A nanobody against an XRE family transcriptional regulator, one swap at a time

The target is an XRE family transcriptional regulator from Rhizobium, and the sequence shown may be only one domain of it. The binder is a nanobody, and residues are numbered sequentially along each chain as shown.

Target sequence: MERLEYDNIFDAMAESPAEAADLQFRADLVLTLRKLLEERKLRQAEMAEALGVSQPRISELMRGKIELFSADKLIGLLARLNVRLRPSVDADGRVVCEVVQAA

Starting binder sequence: QVQLQESGGGSVQAGGSLKLSCAASGRDLNLLTVGWFRQAPGQDREFVATIKVGGGTNYADSVKGRFTISRDNAKNTGYLQMNSLKPEDTAVYYCAADMPFIRLPGTPSDYWGQGTQVTVSS

Predicted starting complex, target first:
Amino acid sequence: MERLEYDNIFDAMAESPAEAADLQFRADLVLTLRKLLEERKLRQAEMAEALGVSQPRISELMRGKIELFSADKLIGLLARLNVRLRPSVDADGRVVCEVVQAA
Amino acid sequence: QVQLQESGGGSVQAGGSLKLSCAASGRDLNLLTVGWFRQAPGQDREFVATIKVGGGTNYADSVKGRFTISRDNAKNTGYLQMNSLKPEDTAVYYCAADMPFIRLPGTPSDYWGQGTQVTVSS
Repeated sequence: MERLEYDNIFDAMAESPAEAADLQFRADLVLTLRKLLEERKLRQAEMAEALGVSQPRISELMRGKIELFSADKLIGLLARLNVRLRPSVDADGRVVCEVVQAA
Repeated sequence: QVQLQESGGGSVQAGGSLKLSCAASGRDLNLLTVGWFRQAPGQDREFVATIKVGGGTNYADSVKGRFTISRDNAKNTGYLQMNSLKPEDTAVYYCAADMPFIRLPGTPSDYWGQGTQVTVSS
């Protein structure tokens, strides 16, 4: 039985891919946050208030400085906009996160 | 919103070089996975190269060592440097960009350009 968790060969092959996946996932989260903030037509001061962060942090977010944010921090920022992520599997068998917003 | 426009295609003799560009409208290309694909007449579209946000690249075996994918975030532009071109590289080349992990309802997760013709004569 093969698992998708770490084992000997996958651990050796996955370390660089895991780091790349994390960076891409953070990039996807930043793009999602930026789109949702833009749809609300907020100015940067209003974005800072909505997300509970400083205006310099908003500037970093809008400039795409993904190295300055962790994935868990970005997920928390989405939660402040009442946005959740739902893991799912698409038609090609890839694991993705669907954006879900409370009605 | 990202719209992609390829340029830099043309005709070249075998052994020559071309550099393709993929200009994005907007500021998001550096946060996307960027890829190049190609389609020759009567054949399926095939993967050529990809570059991930962190800079990791992957190439089809048929182009390894000859093609180099890159991007310039300041210009919001991706590139494909094609060296040692062969007649079998003749195709329409397409730039694509993708958000691989998150799906927004009602929003495309991938974006494609219109393609640029590359012709390699023997």

Every structure and every change in binding described here was computed by a structure prediction model; nothing was measured in the lab.

The first mutant carried F101S, in the long CDR3 loop, with the starting design as its parent. Affinity of the binder for the target following F101S, with the parent as reference, was predicted to decrease. In the parent, Phe101 lay against the target's Ala21, Gln24, Phe25 and Asp28, while its backbone hydrogen-bonded to Asp28 and to the backbone of Cys97. Ser101 kept those backbone bonds and added a side-chain hydrogen bond to Asp28, but it no longer touched Ala21 or Gln24. The binder also shifted, and the neighboring Ile102 lost its backbone bond to Asp28. A likely reason is that serine is too small and polar to replace the broad greasy surface of phenylalanine. The parent stayed as it was.

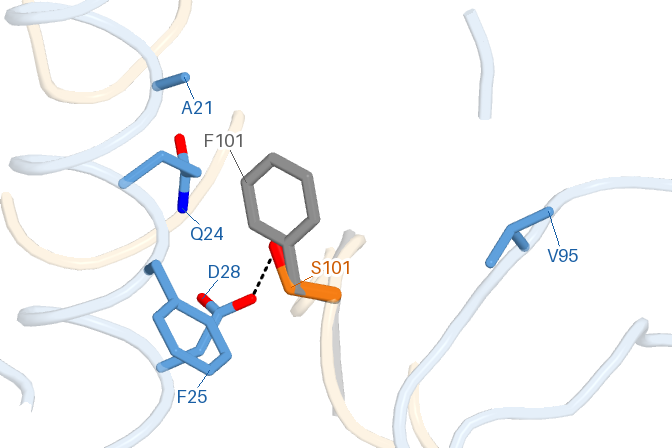
Close-up of F101S, with the old side chain in gray, the new one in orange and the target's Ala21, Gln24, Phe25, Asp28 and Val95 in blue. In every panel, a dashed line is a polar contact in that particular model; the text counts only contacts that most of the models share.

The next mutant paired L31V in CDR1 with F101Q in CDR3. With L31V and F101Q together, the affinity of the binder for the target was predicted to fall, and by a large margin. Leu31 had been packing on the target's Ala27, Leu31 and Gly64, with a backbone hydrogen bond to Gln24, and Phe101 had the contacts already described. The model could not settle on a reliable placement for this mutant, so there are no new contacts to compare. Glutamine is polar where phenylalanine was greasy, which may have hurt, but the two swaps came together and their shares cannot be separated. The parent was kept.

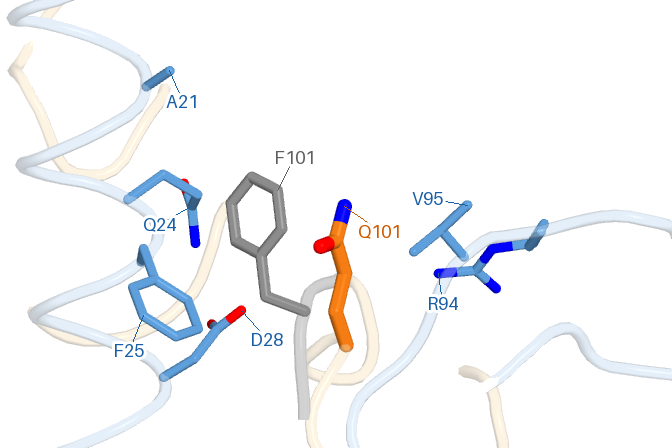
Close-up of F101Q, with the target's Ala21, Gln24, Phe25, Asp28, Arg94 and Val95.

L104F came next, further along CDR3. Judged against the parent, L104F was predicted to confer no change in binding to the target. Leu104 had rested on the target's Thr32, Lys35 and Val99. Phe104 touched all three and reached Leu36 as well. The larger aromatic ring evidently fits here, yet the extra contact brought no predicted gain, and the parent remained in place.

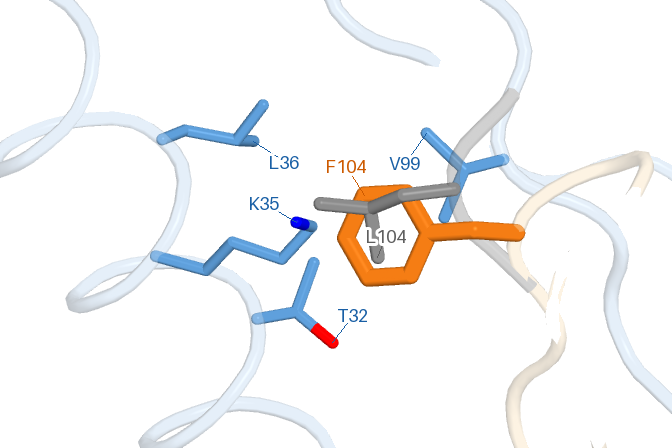
Close-up of L104F, with the target's Thr32, Lys35, Leu36 and Val99.

The fourth mutant carried V53L, in CDR2. With V53L, the hold of the binder on the target was predicted to loosen. Val53 had packed on the target's Gln24 and Ala27, and its backbone had hydrogen-bonded to Gln24. Leu53 turned to Leu23 and Gln24, losing both Ala27 and the backbone bond. Leucine is just as greasy as valine but longer, so the spot may simply be too tight for it. The parent was unchanged.

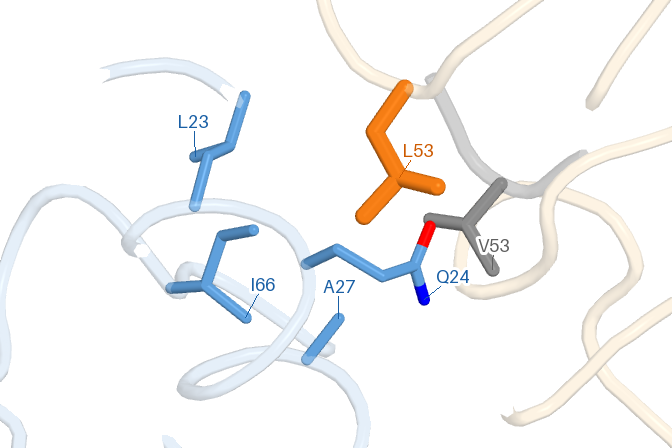
Close-up of V53L, with the target's Leu23, Gln24, Ala27 and Ile66.

Then R27T in CDR1 was combined with M99H in CDR3. Affinity of the binder for the target following R27T and M99H, with the parent as reference, was predicted to be maintained. Arg27 had only grazed the target's Arg34, and Thr27 only grazed Leu31, so little was at stake there. Met99 had packed on Asp28 and Leu31, whereas His99 made only light contact with those two and Gln24. Small gains by Val53 and Ile102 elsewhere may have offset this, though the pair cannot show what either swap did alone. The parent carried on.

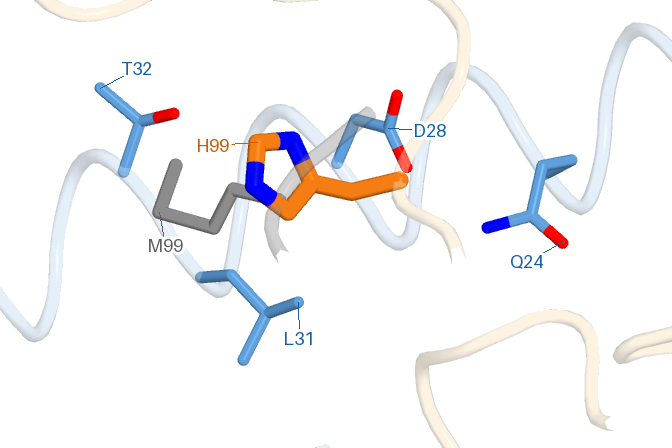
Close-up of M99H, with the target's Gln24, Asp28, Leu31 and Thr32.

D28E lengthened an acidic side chain in CDR1. With D28E, the affinity of the binder for the target was predicted to stay where it was. The binder's Asp28 had formed a salt bridge with the target's Arg34 and packed on Leu31. Glu28 kept the salt bridge but gave up the packing. Both residues carry a negative charge, which probably explains why the swap was tolerated. The parent was retained.

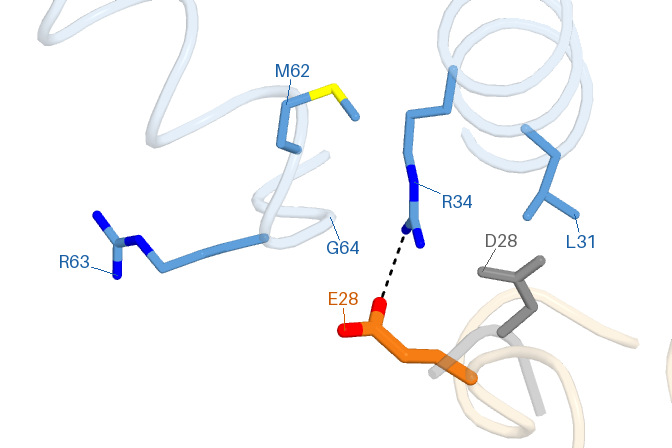
Close-up of D28E, with the target's Leu31, Arg34, Met62, Arg63 and Gly64.

R103Y fell in the part of CDR3 that runs beside a strand of the target. Judged against the parent, R103Y was predicted to confer diminished binding to the target. Arg103 had made a salt bridge with Asp90, packed on Val96 and Glu98, and paired backbone to backbone with Cys97 and Val99. Tyr103 kept the packing and the backbone pairing but, being uncharged, could not keep the salt bridge. Losing that charge pairing is the likeliest cause, even though the swap also removed a like charge from near the target's Arg94. The parent stood.

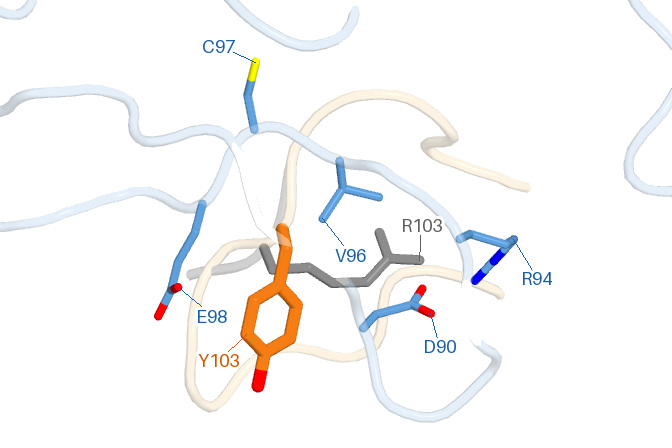
Close-up of R103Y, with the target's Asp90, Arg94, Val96, Cys97 and Glu98.

Position 104 was then revisited with L104I. With L104I, the hold of the binder on the target was predicted to tighten. Ile104 still packed on the target's Thr32 and Lys35 but let go of Val99, which the binder's Pro105 picked up instead. Isoleucine has the same size and greasiness as leucine and differs only in where it branches, so the contacts do not really account for the gain. L104I was carried forward, making this mutant the new parent.

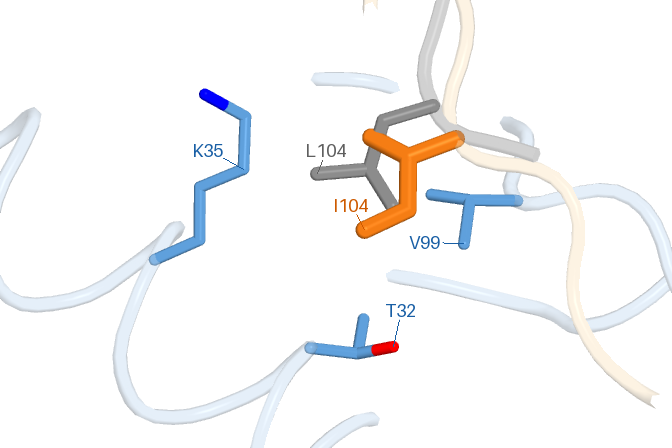
Close-up of L104I, with the target's Thr32, Lys35 and Val99.

On that background, T50S in CDR2 was joined with R103H in CDR3. Affinity of the binder for the target following T50S and R103H, with the parent as reference, was predicted to decrease. Thr50 had barely met the target's Phe10, and Ser50 had no lasting contact at all. His103 held on to the backbone pairing with Cys97 and Val99 but lost both the salt bridge with Asp90 and the packing on Val96. Histidine is shorter than arginine and less reliably charged, which may be why, although the two swaps were not tested apart. The parent was not replaced.

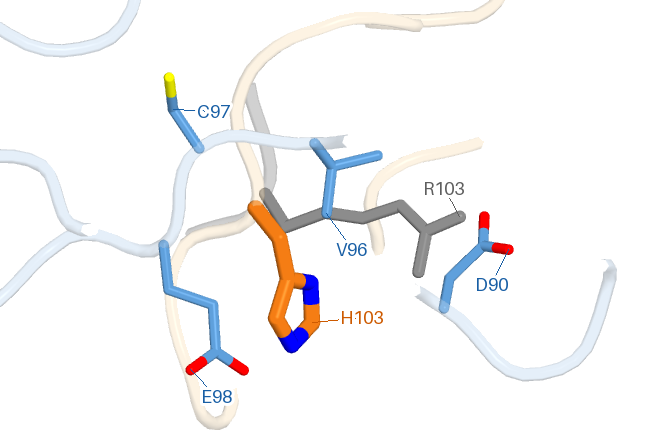
Close-up of R103H, with the target's Asp90, Val96, Cys97 and Glu98.

M99R changed a greasy CDR3 side chain to a charged one. With M99R, the affinity of the binder for the target was predicted to rise. Arg99 packed on the same two target residues as Met99 had, Asp28 and Leu31, while Val53 lost its backbone hydrogen bond to Gln24. The positive charge now lay against the negative Asp28, which plausibly helped, though the model showed no distinct salt bridge. M99R was kept, and the parent now carried both L104I and M99R.

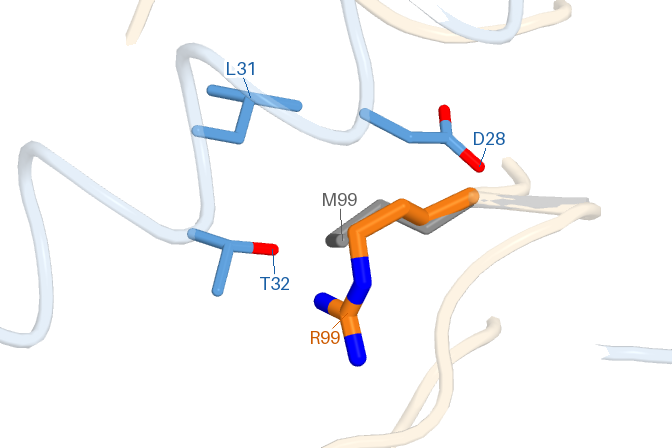
Close-up of M99R, with the target's Asp28, Leu31 and Thr32.

G56R put a long charged side chain into CDR2, where there had been none. Judged against the parent, G56R was predicted to confer no change in binding to the target. Gly56 had merely brushed the target's Glu15. Arg56 packed on Glu15 and Pro17, and the binder's Asp28 regained its packing on Leu31. Opposite charges at 56 and Glu15 should suit each other, but no salt bridge appeared and no benefit was predicted. The parent remained the reference.

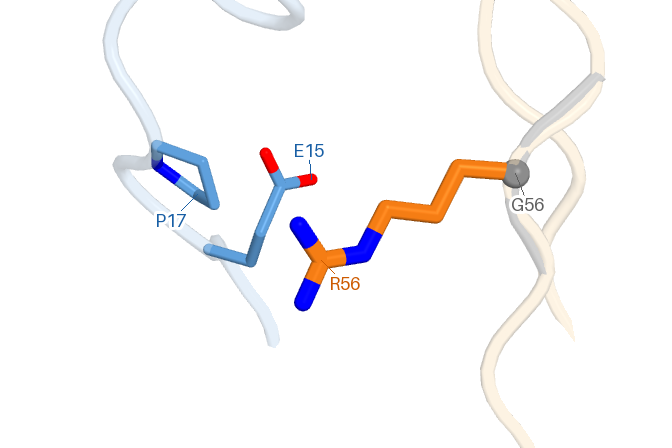
Close-up of G56R, with the old binder laid onto the new pose and the target's Glu15 and Pro17 shown.

P100F and I104R, both in CDR3, were made together. With P100F and I104R, the hold of the binder on the target was predicted to loosen greatly. Pro100 had packed on the target's Gln24, and Ile104 on Thr32 and Lys35. No dependable placement emerged for the mutant, so its contacts cannot be read. Arginine at 104 would bring a positive charge towards Lys35, a likely source of trouble, but the bulky Phe100 may be equally to blame. The parent was left alone.

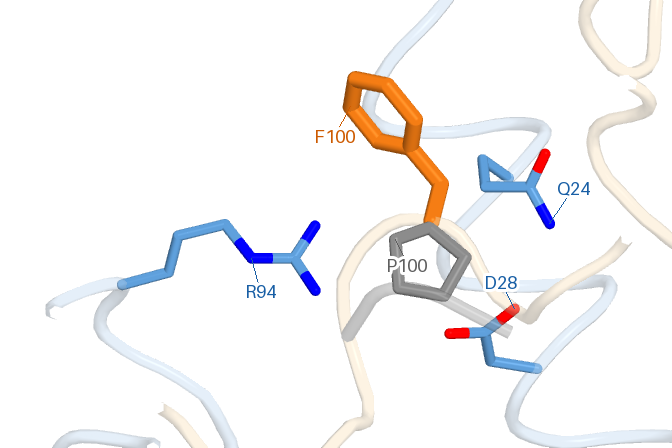
Close-up of P100F, with the variant laid onto the earlier design's pose and the target's Gln24, Asp28 and Arg94 shown.

T107D placed an acid near the end of CDR3. Affinity of the binder for the target following T107D, with the parent as reference, was predicted to be maintained. Thr107 had packed on the target's Lys35; Asp107 did the same and added a salt bridge to it. The charges match well, yet the new bond did not register as a gain, perhaps because it replaced contact that was already adequate. The parent held its place.

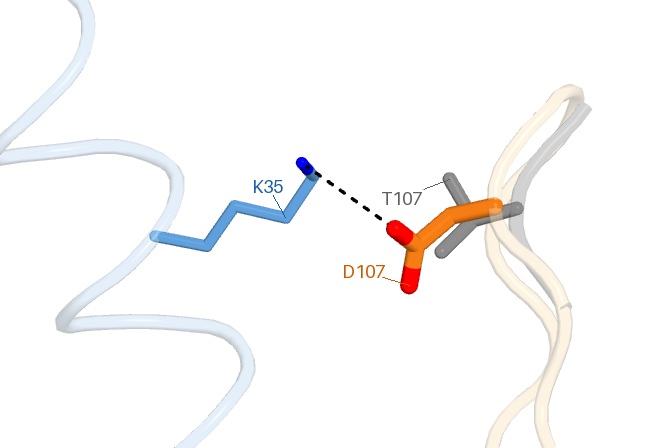
Close-up of T107D, with the old binder laid onto the new pose and the target's Lys35 shown.

I102L was another exchange between near-identical greasy residues in CDR3. With I102L, the affinity of the binder for the target was predicted to fall steeply. Ile102 had packed on the target's Phe25, Asp28, Leu29 and Thr32, with a backbone hydrogen bond to Asp28. Leu102 kept all of this and also touched Leu85 and Val99, but the binder shifted on the target. The contact list alone does not explain so large a loss; the different branching may fit this crowded spot poorly. The parent was kept.

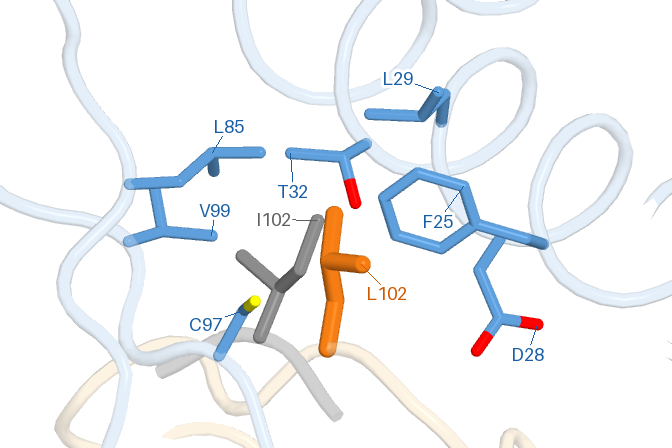
Close-up of I102L, with the target's Phe25, Asp28, Leu29, Thr32, Leu85, Cys97 and Val99.

T107R tried the opposite charge at 107. Judged against the parent, T107R was predicted to confer diminished binding to the target. Arg107 still packed on Lys35 and formed a salt bridge with Glu39, but it also set one positive charge beside another. That repulsion from Lys35 probably outweighed the new salt bridge. The parent did not change.

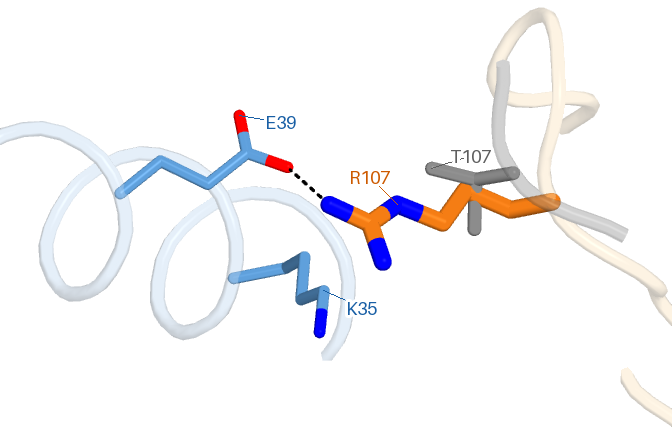
Close-up of T107R, with the target's Lys35 and Glu39.

The last mutant brought G56R back, this time with N30H in CDR1. With N30H and G56R together, the hold of the binder on the target was predicted to tighten. Asn30 had made no steady contact, and His30 only skimmed the target's Arg63 and Gly64. Arg56 packed on Pro17, its backbone hydrogen-bonded to Glu15, and its side chain hydrogen-bonded to the backbone of Glu15. G56R alone had given no predicted gain, so the improvement belongs to the pair, and N30H was never tried by itself. Both swaps were carried forward.

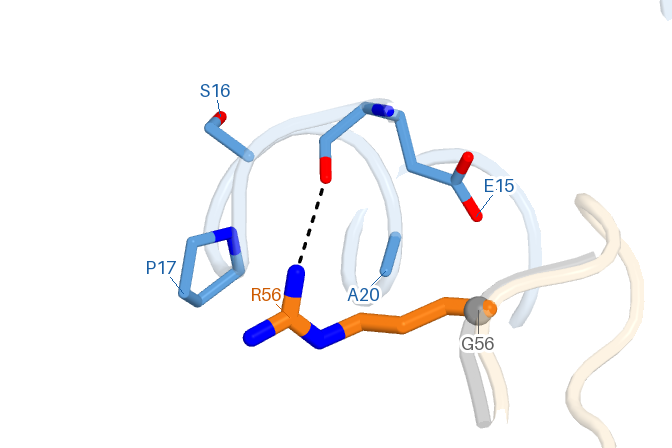
Close-up of G56R, with the target's Glu15, Ser16, Pro17 and Ala20.

This mutant was the best of the series, predicted to bind far better than the starting design, from which it differs by N30H, G56R, M99R and L104I.

Final binder sequence: QVQLQESGGGSVQAGGSLKLSCAASGRDLHLLTVGWFRQAPGQDREFVATIKVGGRTNYADSVKGRFTISRDNAKNTGYLQMNSLKPEDTAVYYCAADRPFIRIPGTPSDYWGQGTQVTVSS

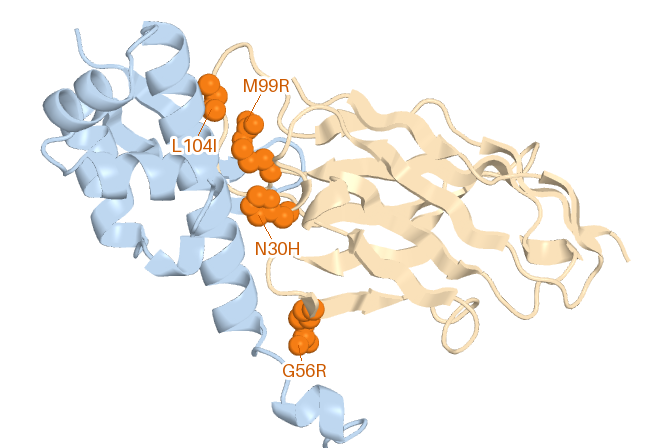
The whole final complex, with the target in pale blue, the binder in pale orange and the side chains that differ from the starting design as orange spheres.

What the predictions favor for this target is a CDR3 that lies along its helices and one strand, supported by CDR1 and CDR2. Position 101 wants a large greasy ring against Ala21, Gln24 and Phe25: serine weakened it, and glutamine failed in company with L31V. Position 102 wants isoleucine, not leucine. Position 103 wants arginine, facing Asp90; tyrosine was worse, as was histidine alongside T50S. At 104, greasy side chains suit the surface by Thr32 and Lys35, with isoleucine preferred over leucine and phenylalanine no better than leucine. Arginine there is doubtful, having been tried only with P100F.

Near the target's Asp28, arginine at 99 was favored over methionine. At the binder's own position 28, either acid can pair with Arg34. Position 53 prefers the compact valine to leucine, though its backbone bond to Gln24 seems dispensable, since the final design lacks it. By Lys35, position 107 accepts threonine or aspartate, but a positive charge is best avoided. Arginine at 56 can reach Glu15 and Pro17, with a benefit predicted only when histidine was at 30. The broader lesson is to match charge at the rim, keep greasy bulk at 101, and remember that even a subtle change of shape, as at 102 and 104, can matter more than the number of contacts suggests.